# Fitting a nanobody to an SCP domain-containing protein

This site on an SCP domain-containing protein from Otomorpha poses a mixed chemical problem. It consists mostly of loops, where proline and phenylalanine rings lie beside charged side chains and exposed backbone. A binder must cover the nonpolar surfaces without leaving buried polar groups unpaired.

All structures and outcomes here are computed predictions, untested by experiment.

Target: MTGDSFEVEFLQTHNTYRNKHGAPPLTISQDLCRSAKSWADYLLSIKTLQHSNKEYGENLYYAFSSGGKSLTGHEAVDSWYNEVKDYNFSRPGFSSATGHFTQVVWKDTKEVGYGVATDGKTVFVVGQYLPPGNFTNPGAFEKNVLPAGTPVDPKSNMSGM

Starting nanobody: ELQLVESGGGLVQAGGSLTVSCAASGFTFSTSVVGWSRQAPGKERELVAYIVGNRYIVYEDTVKGRFTISRDNAKNTLYLQMNSLKPEDTAMYYCARFRKREGITAYWGQGTQVTVSG

Predicted complex (target, then binder):
């Protein structure tokens, strides 16, 4: 996957899932992409998953193939979103088992950046988000993680301004 | 040592205005996620507004258009200007710093009481 194709798939896959859950589309932030790339390079150097100390929302993805593999832009996002199968909309809240999904669809998040690092067999993908999601204060998950089928509110999209 | 010290609370009549302040120290204020929460008697603490770096301000829906959050990075001070106050805004108001620990969780100060008569 080339960098342009990866970016298009990464963003479009986010926005497809977000639309399903009533969240306005994200836009790419080049500042977040630079930050995410720097972190992905670091993760590759240490060969382990570790969240950055940045005040961004952050999703991490790791893949390994001994024969090498081209990573498409949707694969990490699909993996993050697939945690929806474990999310209980009747008991909203944070869980490490669902925290990637809830960040993908977090309604108040506006921007995303991605970084990819690989040595040919090991791949790290970093997604970084502003404003961050997964605030654990009461009401935050109910407001920001909406059920599938929820329509996007035209005012929350802010595209008309 | 991290400190958040709220001030400026008081009694105000419905429809009135009040600004509360928070003096912050012990962390890098200008790059942190900071904001205000409130707790009314018998209720859970709820997020009111927060600022993410210098880029985003987010408000809880019931305060949009009435409350304005701001910060002065030179003074390490966070503000909440509250206009068109209603009795349901009566609460202890807490300055908060948010950190990434199993989700995003808050550290907050002792609070300042805002009481709206009406």
């Amino acid at each position: 996957m080339t960098g342009d194709s990866f970016e298009v798939e990464f963003l479009q896959t986010h926005n497809t899932y977000r639309n399903k859950h009533g969240a306005p589309p994200l836009t790419i932030s080049q500042d977040l992409c630079r930050s995410a790339k720097s972190w992905a390079d670091y993760l590759l150097s240490i060969k382990t998953l570790q969240h950055s100390n940045k005040e961004y929302g952050e999703n991490l993805y790791y893949a390994f193939s001994s024969g090498g593999k081209s990573l498409t832009g949707h694969e990490a996002v699909d993996s993050w979103y697939n945690e929806v199968k474990d999310y209980n909309f009747s008991r909203p809240g944070f869980s490490s088992a669902t925290g990637h999904f809830t960040q993908v669809v977090w309604k108040d998040t506006k921007e995303v950046g991605y970084g990819v690092a690989t040595d040919g067999k090991t791949v790290f993908v970093v997604g970084q988000y502003l404003p961050p999601g997964n605030f654990t204060n009461p009401g935050a998950f109910e407001k920001n993680v909406l059920p599938a089928g929820t329509p996007v509110d035209p005012k929350s999209n802010m595209s008309g301004m | 040592e991290l400190q958040l010290v709220e001030s400026g609370g008081g009694l105000v009549q419905a429809g009135g205005s009040l600004t509360v302040s928070c003096a912050a120290s012990g962390f890098t204020f200008s790059t942190s996620v900071v904001g205000w929460s409130r707790q009314a008697p018998g209720k859970e603490r709820e997020l009111v507004a927060y600022i993410v770096g210098n880029r985003y301000i987010v408000y809880e829906d019931t305060v949009k258009g009435r409350f304005t959050i701001s910060r002065d990075n030179a003074k390490n001070t966070l503000y909440l200007q509250m206009n068109s106050l209603k009795p349901e805004d009566t609460a202890m108001y807490y300055c908060a710093r948010f950190r990434k620990r199993e989700g995003i969780t808050a550290y907050w100060g002792q609070g300042t009481q805002v009481t709206v008569s009406g």

Numbering is sequential along each chain, not by an antibody scheme. Each step modifies the running best, initially the starting nanobody, within its recognition loops (CDR1 to CDR3).

## Step 1: Tyr50Phe, Tyr56Phe

Would one anticipate this CDR2 variant to bind less well than the running best?

Prediction: Yes, weaker binding is anticipated. Binder Tyr50 rests against target Phe135, while binder Tyr56 lies across target Lys110, Glu111, Leu130 and Pro131, hydrogen bonding to Glu111. The variant cannot be placed reliably. Phenylalanine lacks the hydroxyl for that bond, a plausible cost, though either substitution could be responsible.

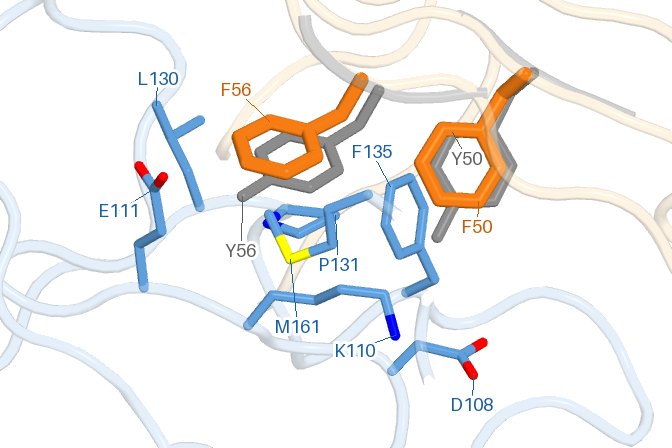
Tyr50Phe and Tyr56Phe near target Glu111 and Phe135, with old side chains gray, new ones orange and target residues blue. Throughout, dashed lines are the polar contacts of just the one model drawn; only those that persist from model to model count as bonds in the text.

## Step 2: Val52Leu, Tyr56Trp, Ile104His

Is this trio an upgrade over the running best?

Prediction: No, it is a predicted downgrade, with no dependable pose. In CDR2, Val52 touches target Leu130 and Pro132; in CDR3, Ile104 meets target Pro132, Asn134 and Phe135. Leucine and tryptophan may crowd the CDR2 contacts, or histidine may be too polar for its surroundings.

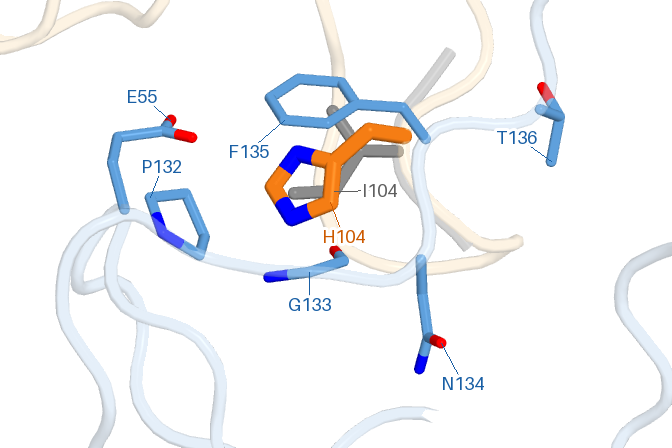
Ile104His near target Pro132, Asn134 and Phe135.

## Step 3: Arg55Pro

Does Arg55Pro impair binding to the target?

Prediction: Yes, modelled binding is impaired, and the pose becomes uncertain. Arg55 in CDR2 forms a salt bridge with target Glu111 and leans on target Leu130. Proline removes the charge and restricts the backbone, either of which could explain the loss.

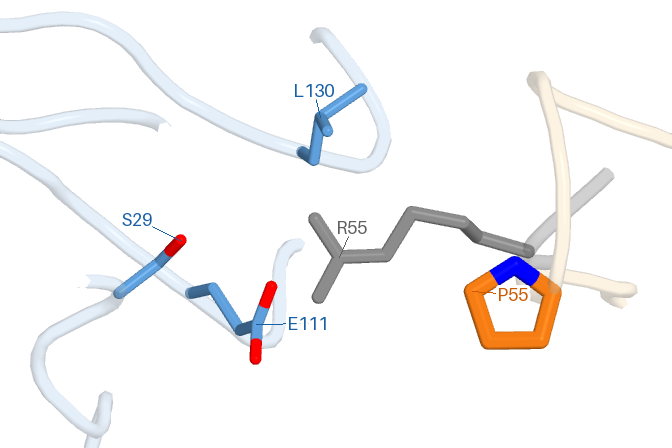
Arg55Pro near target Ser29, Glu111 and Leu130.

## Step 4: Tyr50Met, Tyr56Gly

Does this pair confer improved recognition of the target?

Prediction: No, predicted recognition worsens greatly, and no reliable complex emerges. Glycine removes the whole side chain that reached target Glu111 and Pro131, while methionine replaces the ring beside target Phe135. Losing both aromatic surfaces probably leaves CDR2 poorly supported.

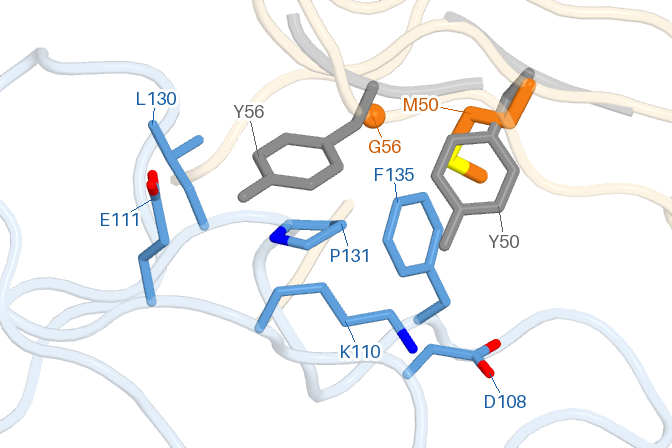
Tyr50Met and Tyr56Gly, laid onto the earlier design's pose, near target Glu111, Pro131 and Phe135.

## Step 5: Tyr50Thr, Tyr59Phe, Gly103Pro

Would one expect weaker binding from these substitutions?

Prediction: Yes, much weaker binding is expected, with no trustworthy pose. Tyr59 in CDR2 only grazes target Lys143, and Gly103 in CDR3 skims target Phe94, Asn134 and Thr136. Proline could distort CDR3, or threonine could fall short of target Phe135; the effects are not separated.

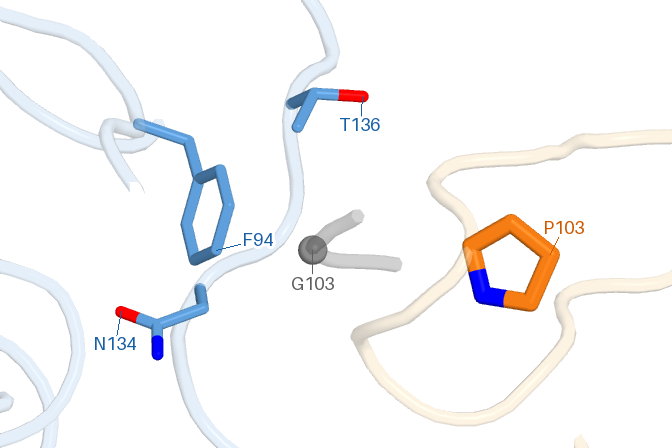
Gly103Pro, laid onto the earlier design's pose, near target Phe94, Asn134 and Thr136.

## Step 6: Lys100Tyr, Ile104Thr

Is this CDR3 pair an upgrade for binding?

Prediction: No, it is computed to be a sideways move, so the starting design stays. Binder Lys100 hydrogen bonds to the backbone of target Lys54 and Tyr56 and forms a salt bridge with target Glu58. Tyrosine instead lies against target His51, Tyr56, Gly57 and Glu58, bonding to the Glu58 backbone.

Binder Thr104 keeps the backbone bonds pairing it with target Asn134 and Thr136, gives up packing on Pro132 and bonds to the Gly133 backbone. Gains and losses may roughly cancel.

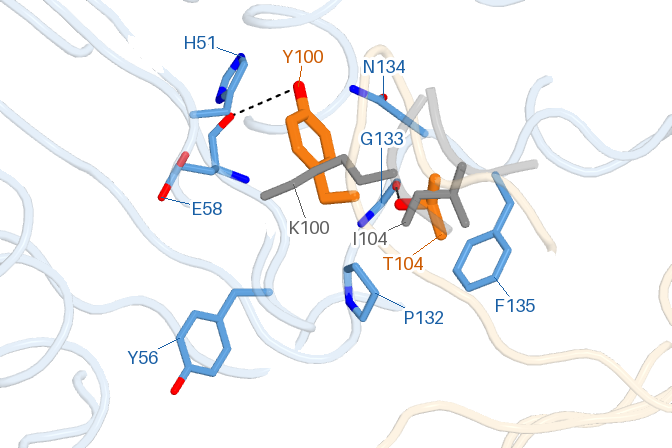
Lys100Tyr and Ile104Thr near target His51, Glu58, Gly133 and Phe135.

## Step 7: Arg55Lys, Tyr59Gln, Phe98Asn

Do these substitutions impair binding?

Prediction: Yes, predicted binding suffers, and the variant's placement is unclear. Lysine keeps the charge facing target Glu111 but has a shorter reach, while asparagine removes a CDR3 ring from target Phe135. Either could matter, as could the change beside target Lys143.

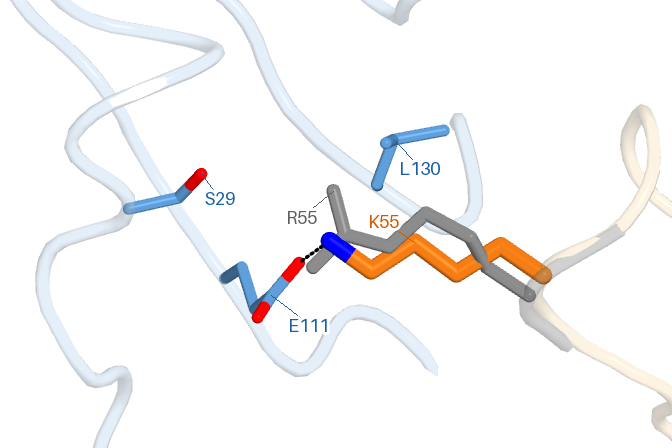
Arg55Lys near target Ser29, Glu111 and Leu130.

## Step 8: Ile104Phe

Does Ile104Phe confer improved recognition?

Prediction: Yes, modelled recognition improves, and this becomes the running best. Phenylalanine retains contact with target Pro132 and Phe135 and the backbone bonds to Asn134 and Thr136, while extending to target Glu55 and Tyr56. The larger nonpolar side chain seems to fill the space between two target loops. Binder Lys100 and Thr105 also gain hydrogen bonds, to target Ser52 and Thr136 respectively.

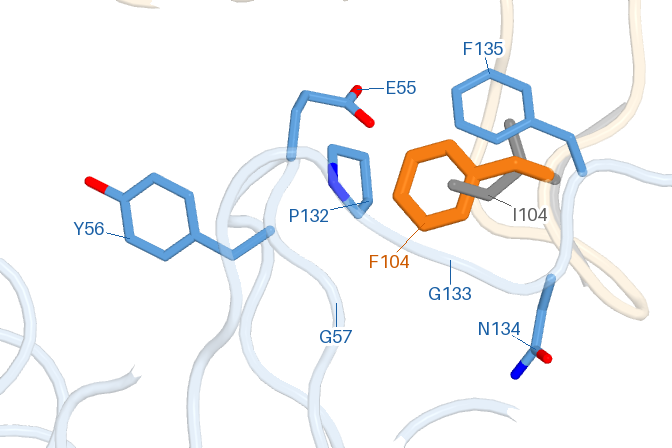
Ile104Phe near target Glu55, Tyr56, Pro132 and Phe135.

## Step 9: Val52Leu, Arg99Lys, Gly103Thr

Would one anticipate this variant to bind less well?

Prediction: Yes, weaker binding is anticipated. Binder Val52 fits against target Leu130, Pro131 and Pro132, whereas leucine merely brushes the prolines, suggesting a poorer shape match. Lysine loses arginine's faint contact with target Glu55. Threonine adds packing on target Phe94 and Thr136, but neighbouring binder residues lose hydrogen bonds to target Ser52 and Thr136.

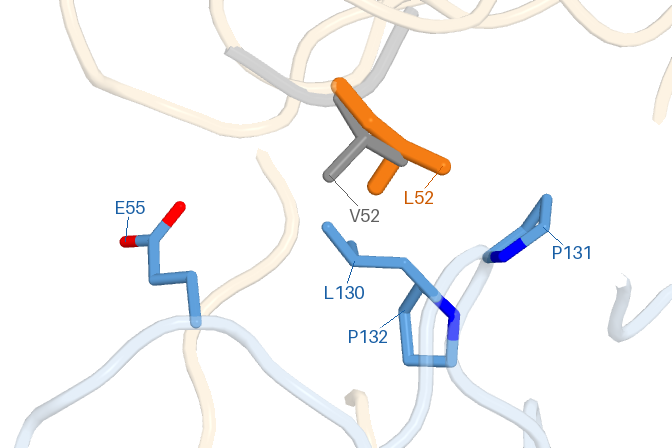
Val52Leu near target Leu130, Pro131 and Pro132.

## Step 10: Ser32His, Val58Ile, Phe98Tyr

Is this combination an upgrade over the running best?

Prediction: Yes, it is a predicted upgrade, and all three carry forward. His32 in CDR1 settles against target Glu55, which serine scarcely reached. Binder Tyr98 keeps a ring on target Phe135 and adds a hydrogen bond to target Asn137, which binder Ser37 now also bonds. Binder Ile58 remains peripheral. These gains may outweigh a lost salt bridge between binder Arg97 and target Glu55.

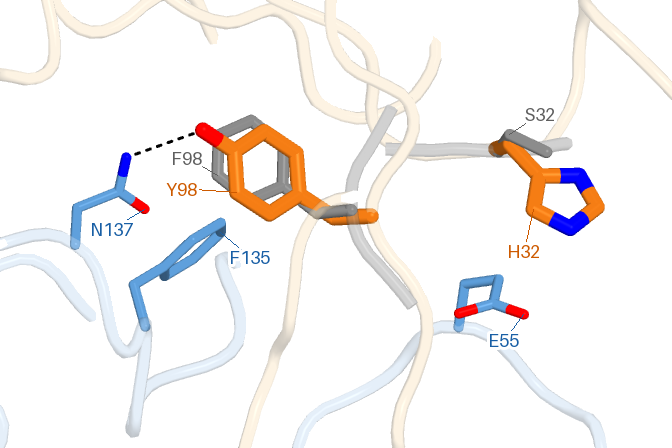
Ser32His and Phe98Tyr near target Glu55, Phe135 and Asn137.

## Step 11: Lys100Val

Does Lys100Val impair binding?

Prediction: Yes, computed binding is severely impaired. Lysine bonds to the backbone of target Ser52, Lys54 and Tyr56 and pairs with target Glu58. Valine offers only packing, against target Glu55, Tyr56 and Pro132. Binder Arg101 takes over some backbone bonds, apparently without compensating. Since tyrosine is tolerated in step 6, reach and hydrogen bonding may matter more than charge.

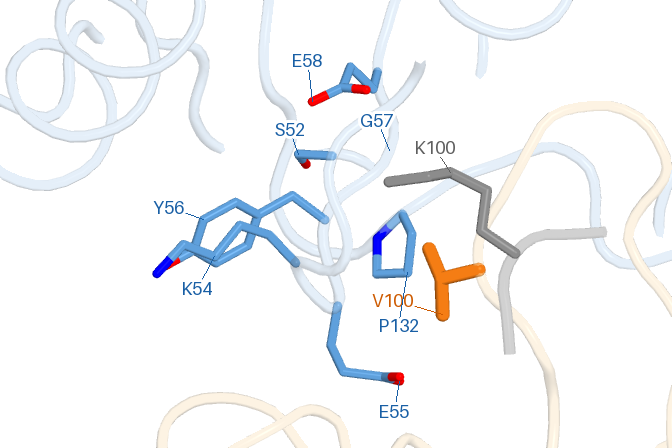
Lys100Val near target Ser52, Lys54, Tyr56 and Glu58.

## Step 12: Tyr50His, Thr105Gly

Does this pair improve recognition of the target?

Prediction: No, predicted recognition worsens sharply. Histidine still meets target Phe135, glycine grazes target Thr136 as threonine did, and binder Glu60 even gains a salt bridge to target Lys143. The contacts do not explain this result.

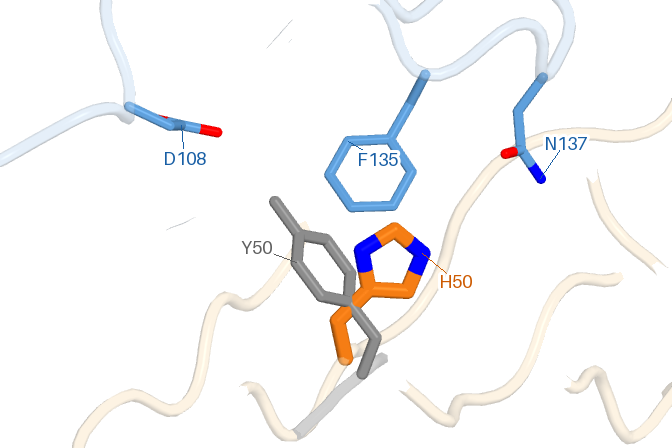
Tyr50His near target Asp108, Phe135 and Asn137.

## Step 13: Val33Ile, Phe104Met

Would one expect this variant to bind less well than the running best?

Prediction: No, better binding is expected, and both substitutions are kept. In CDR1, isoleucine trades valine's contact with target Phe135 for target Glu55 and Pro132. Binder Met104 releases target Glu55 and Tyr56 but keeps Pro132, Phe135 and the backbone pairing, adding a bond to Thr136. The two side chains may share this space more comfortably, one growing as the other slims.

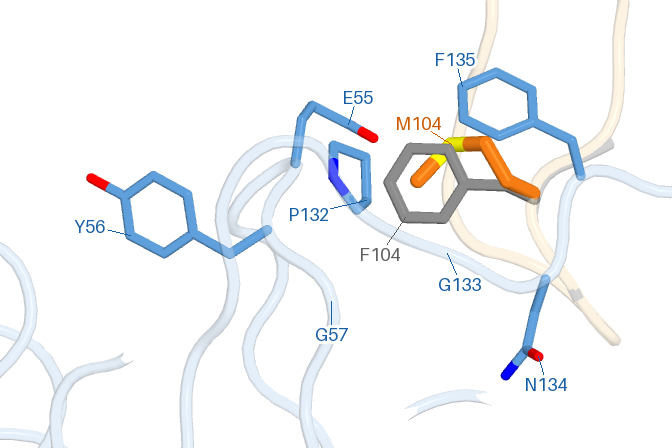
Phe104Met near target Glu55, Tyr56, Pro132 and Phe135.

## Step 14: Glu102Arg, Gly103Arg, Thr105Leu

Is this CDR3 trio an upgrade for binding?

Prediction: No, it is a large predicted downgrade. Binder Arg102, like glutamate, hardly reaches target Phe94. Binder Arg103 gains packing on target Phe94 and Thr136, while leucine loses threonine's contact with Thr136. Meanwhile binder Lys100 loses its bonds to the backbone of target Ser52, Lys54 and Tyr56, suggesting a costly shift of the loop.

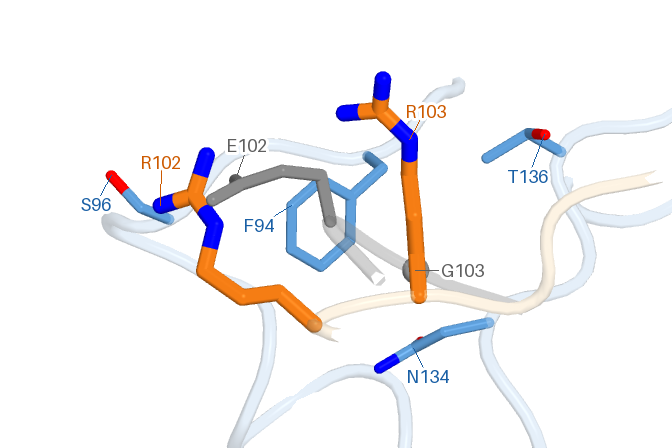
Glu102Arg and Gly103Arg near target Phe94, Asn134 and Thr136.

## Step 15: Phe29Val, Gly103Arg, Thr105Leu

Does this combination impair binding?

Prediction: No, it improves modelled binding and becomes the running best. Binder Arg103 lies against target Phe94 and bonds through its backbone to target Thr136. The backbone of binder Leu105 bonds to target Asn137, which loses its bonds to binder Ser37 and Tyr98.

Unlike step 14, this variant retains binder Glu102 and Lys100's bonds to target Ser52 and Lys54. Position 29 in CDR1 makes no lasting target contact but could act indirectly, so keeping glutamate cannot take sole credit.

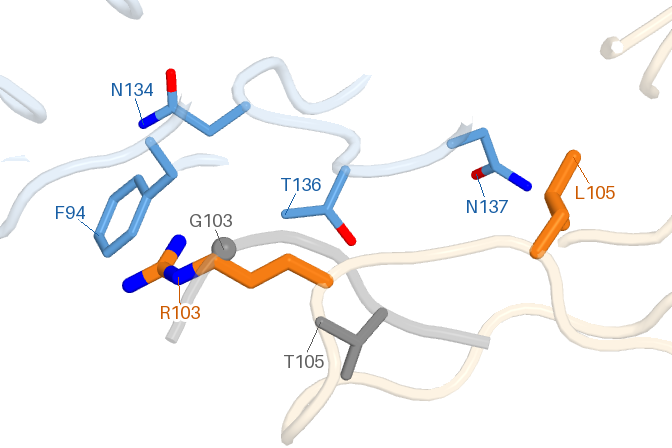
Gly103Arg and Thr105Leu near target Phe94, Thr136 and Asn137.

## Step 16: Lys100Val, Ala106Gly

Does this pair confer improved recognition?

Prediction: No, computed recognition worsens. Valine touches target Glu55, Tyr56 and Pro132 and bonds to Glu55 through its backbone, but its side chain cannot replace lysine's bonds to target Ser52 and Lys54. Binder position 106 has no stable target contact either way. Given step 11, valine is the likelier cause.

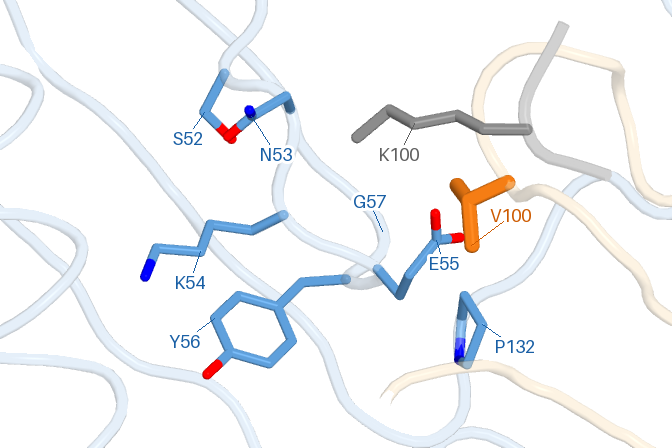
Lys100Val near target Ser52, Lys54, Glu55 and Pro132.

## What this target wants

The best design comes from step 15 and is predicted to bind far better than the start, with a confidently modelled interface. It carries Phe29Val, Ser32His, Val33Ile, Val58Ile, Phe98Tyr, Gly103Arg, Ile104Met and Thr105Leu.

Final nanobody: ELQLVESGGGLVQAGGSLTVSCAASGFTVSTHIVGWSRQAPGKERELVAYIVGNRYIIYEDTVKGRFTISRDNAKNTLYLQMNSLKPEDTAMYYCARYRKRERMLAYWGQGTQVTVSG

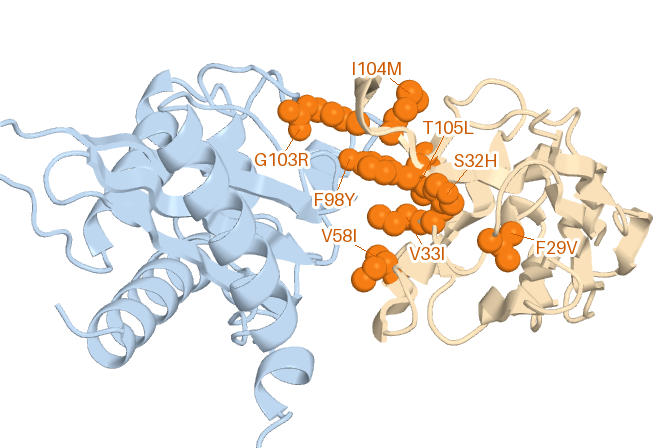
The final complex, with the target pale blue, the binder pale orange and side chains that differ from the start as orange spheres.

In CDR2, the predictions favor keeping Tyr50 against target Phe135, compact Val52 beside target Pro131, and Arg55 and Tyr56 as partners for target Glu111. In CDR1, they favor polar His32 and nonpolar Ile33 around target Glu55, though neither is tested alone.

In CDR3, they favor an aromatic ring at 98, a long hydrogen bond donor at 100 and a sizeable nonpolar side chain at 104. The backbone of binder residues 102 to 105 pairs with target Thr136 and Asn137, while binder Arg103 covers target Phe94.

The predictions disfavor proline at binder position 55 and valine at 100. Less certainly, because these changes come in combinations, they disfavor replacing binder Tyr50 or Tyr56, enlarging Val52 or reversing the charge of Glu102.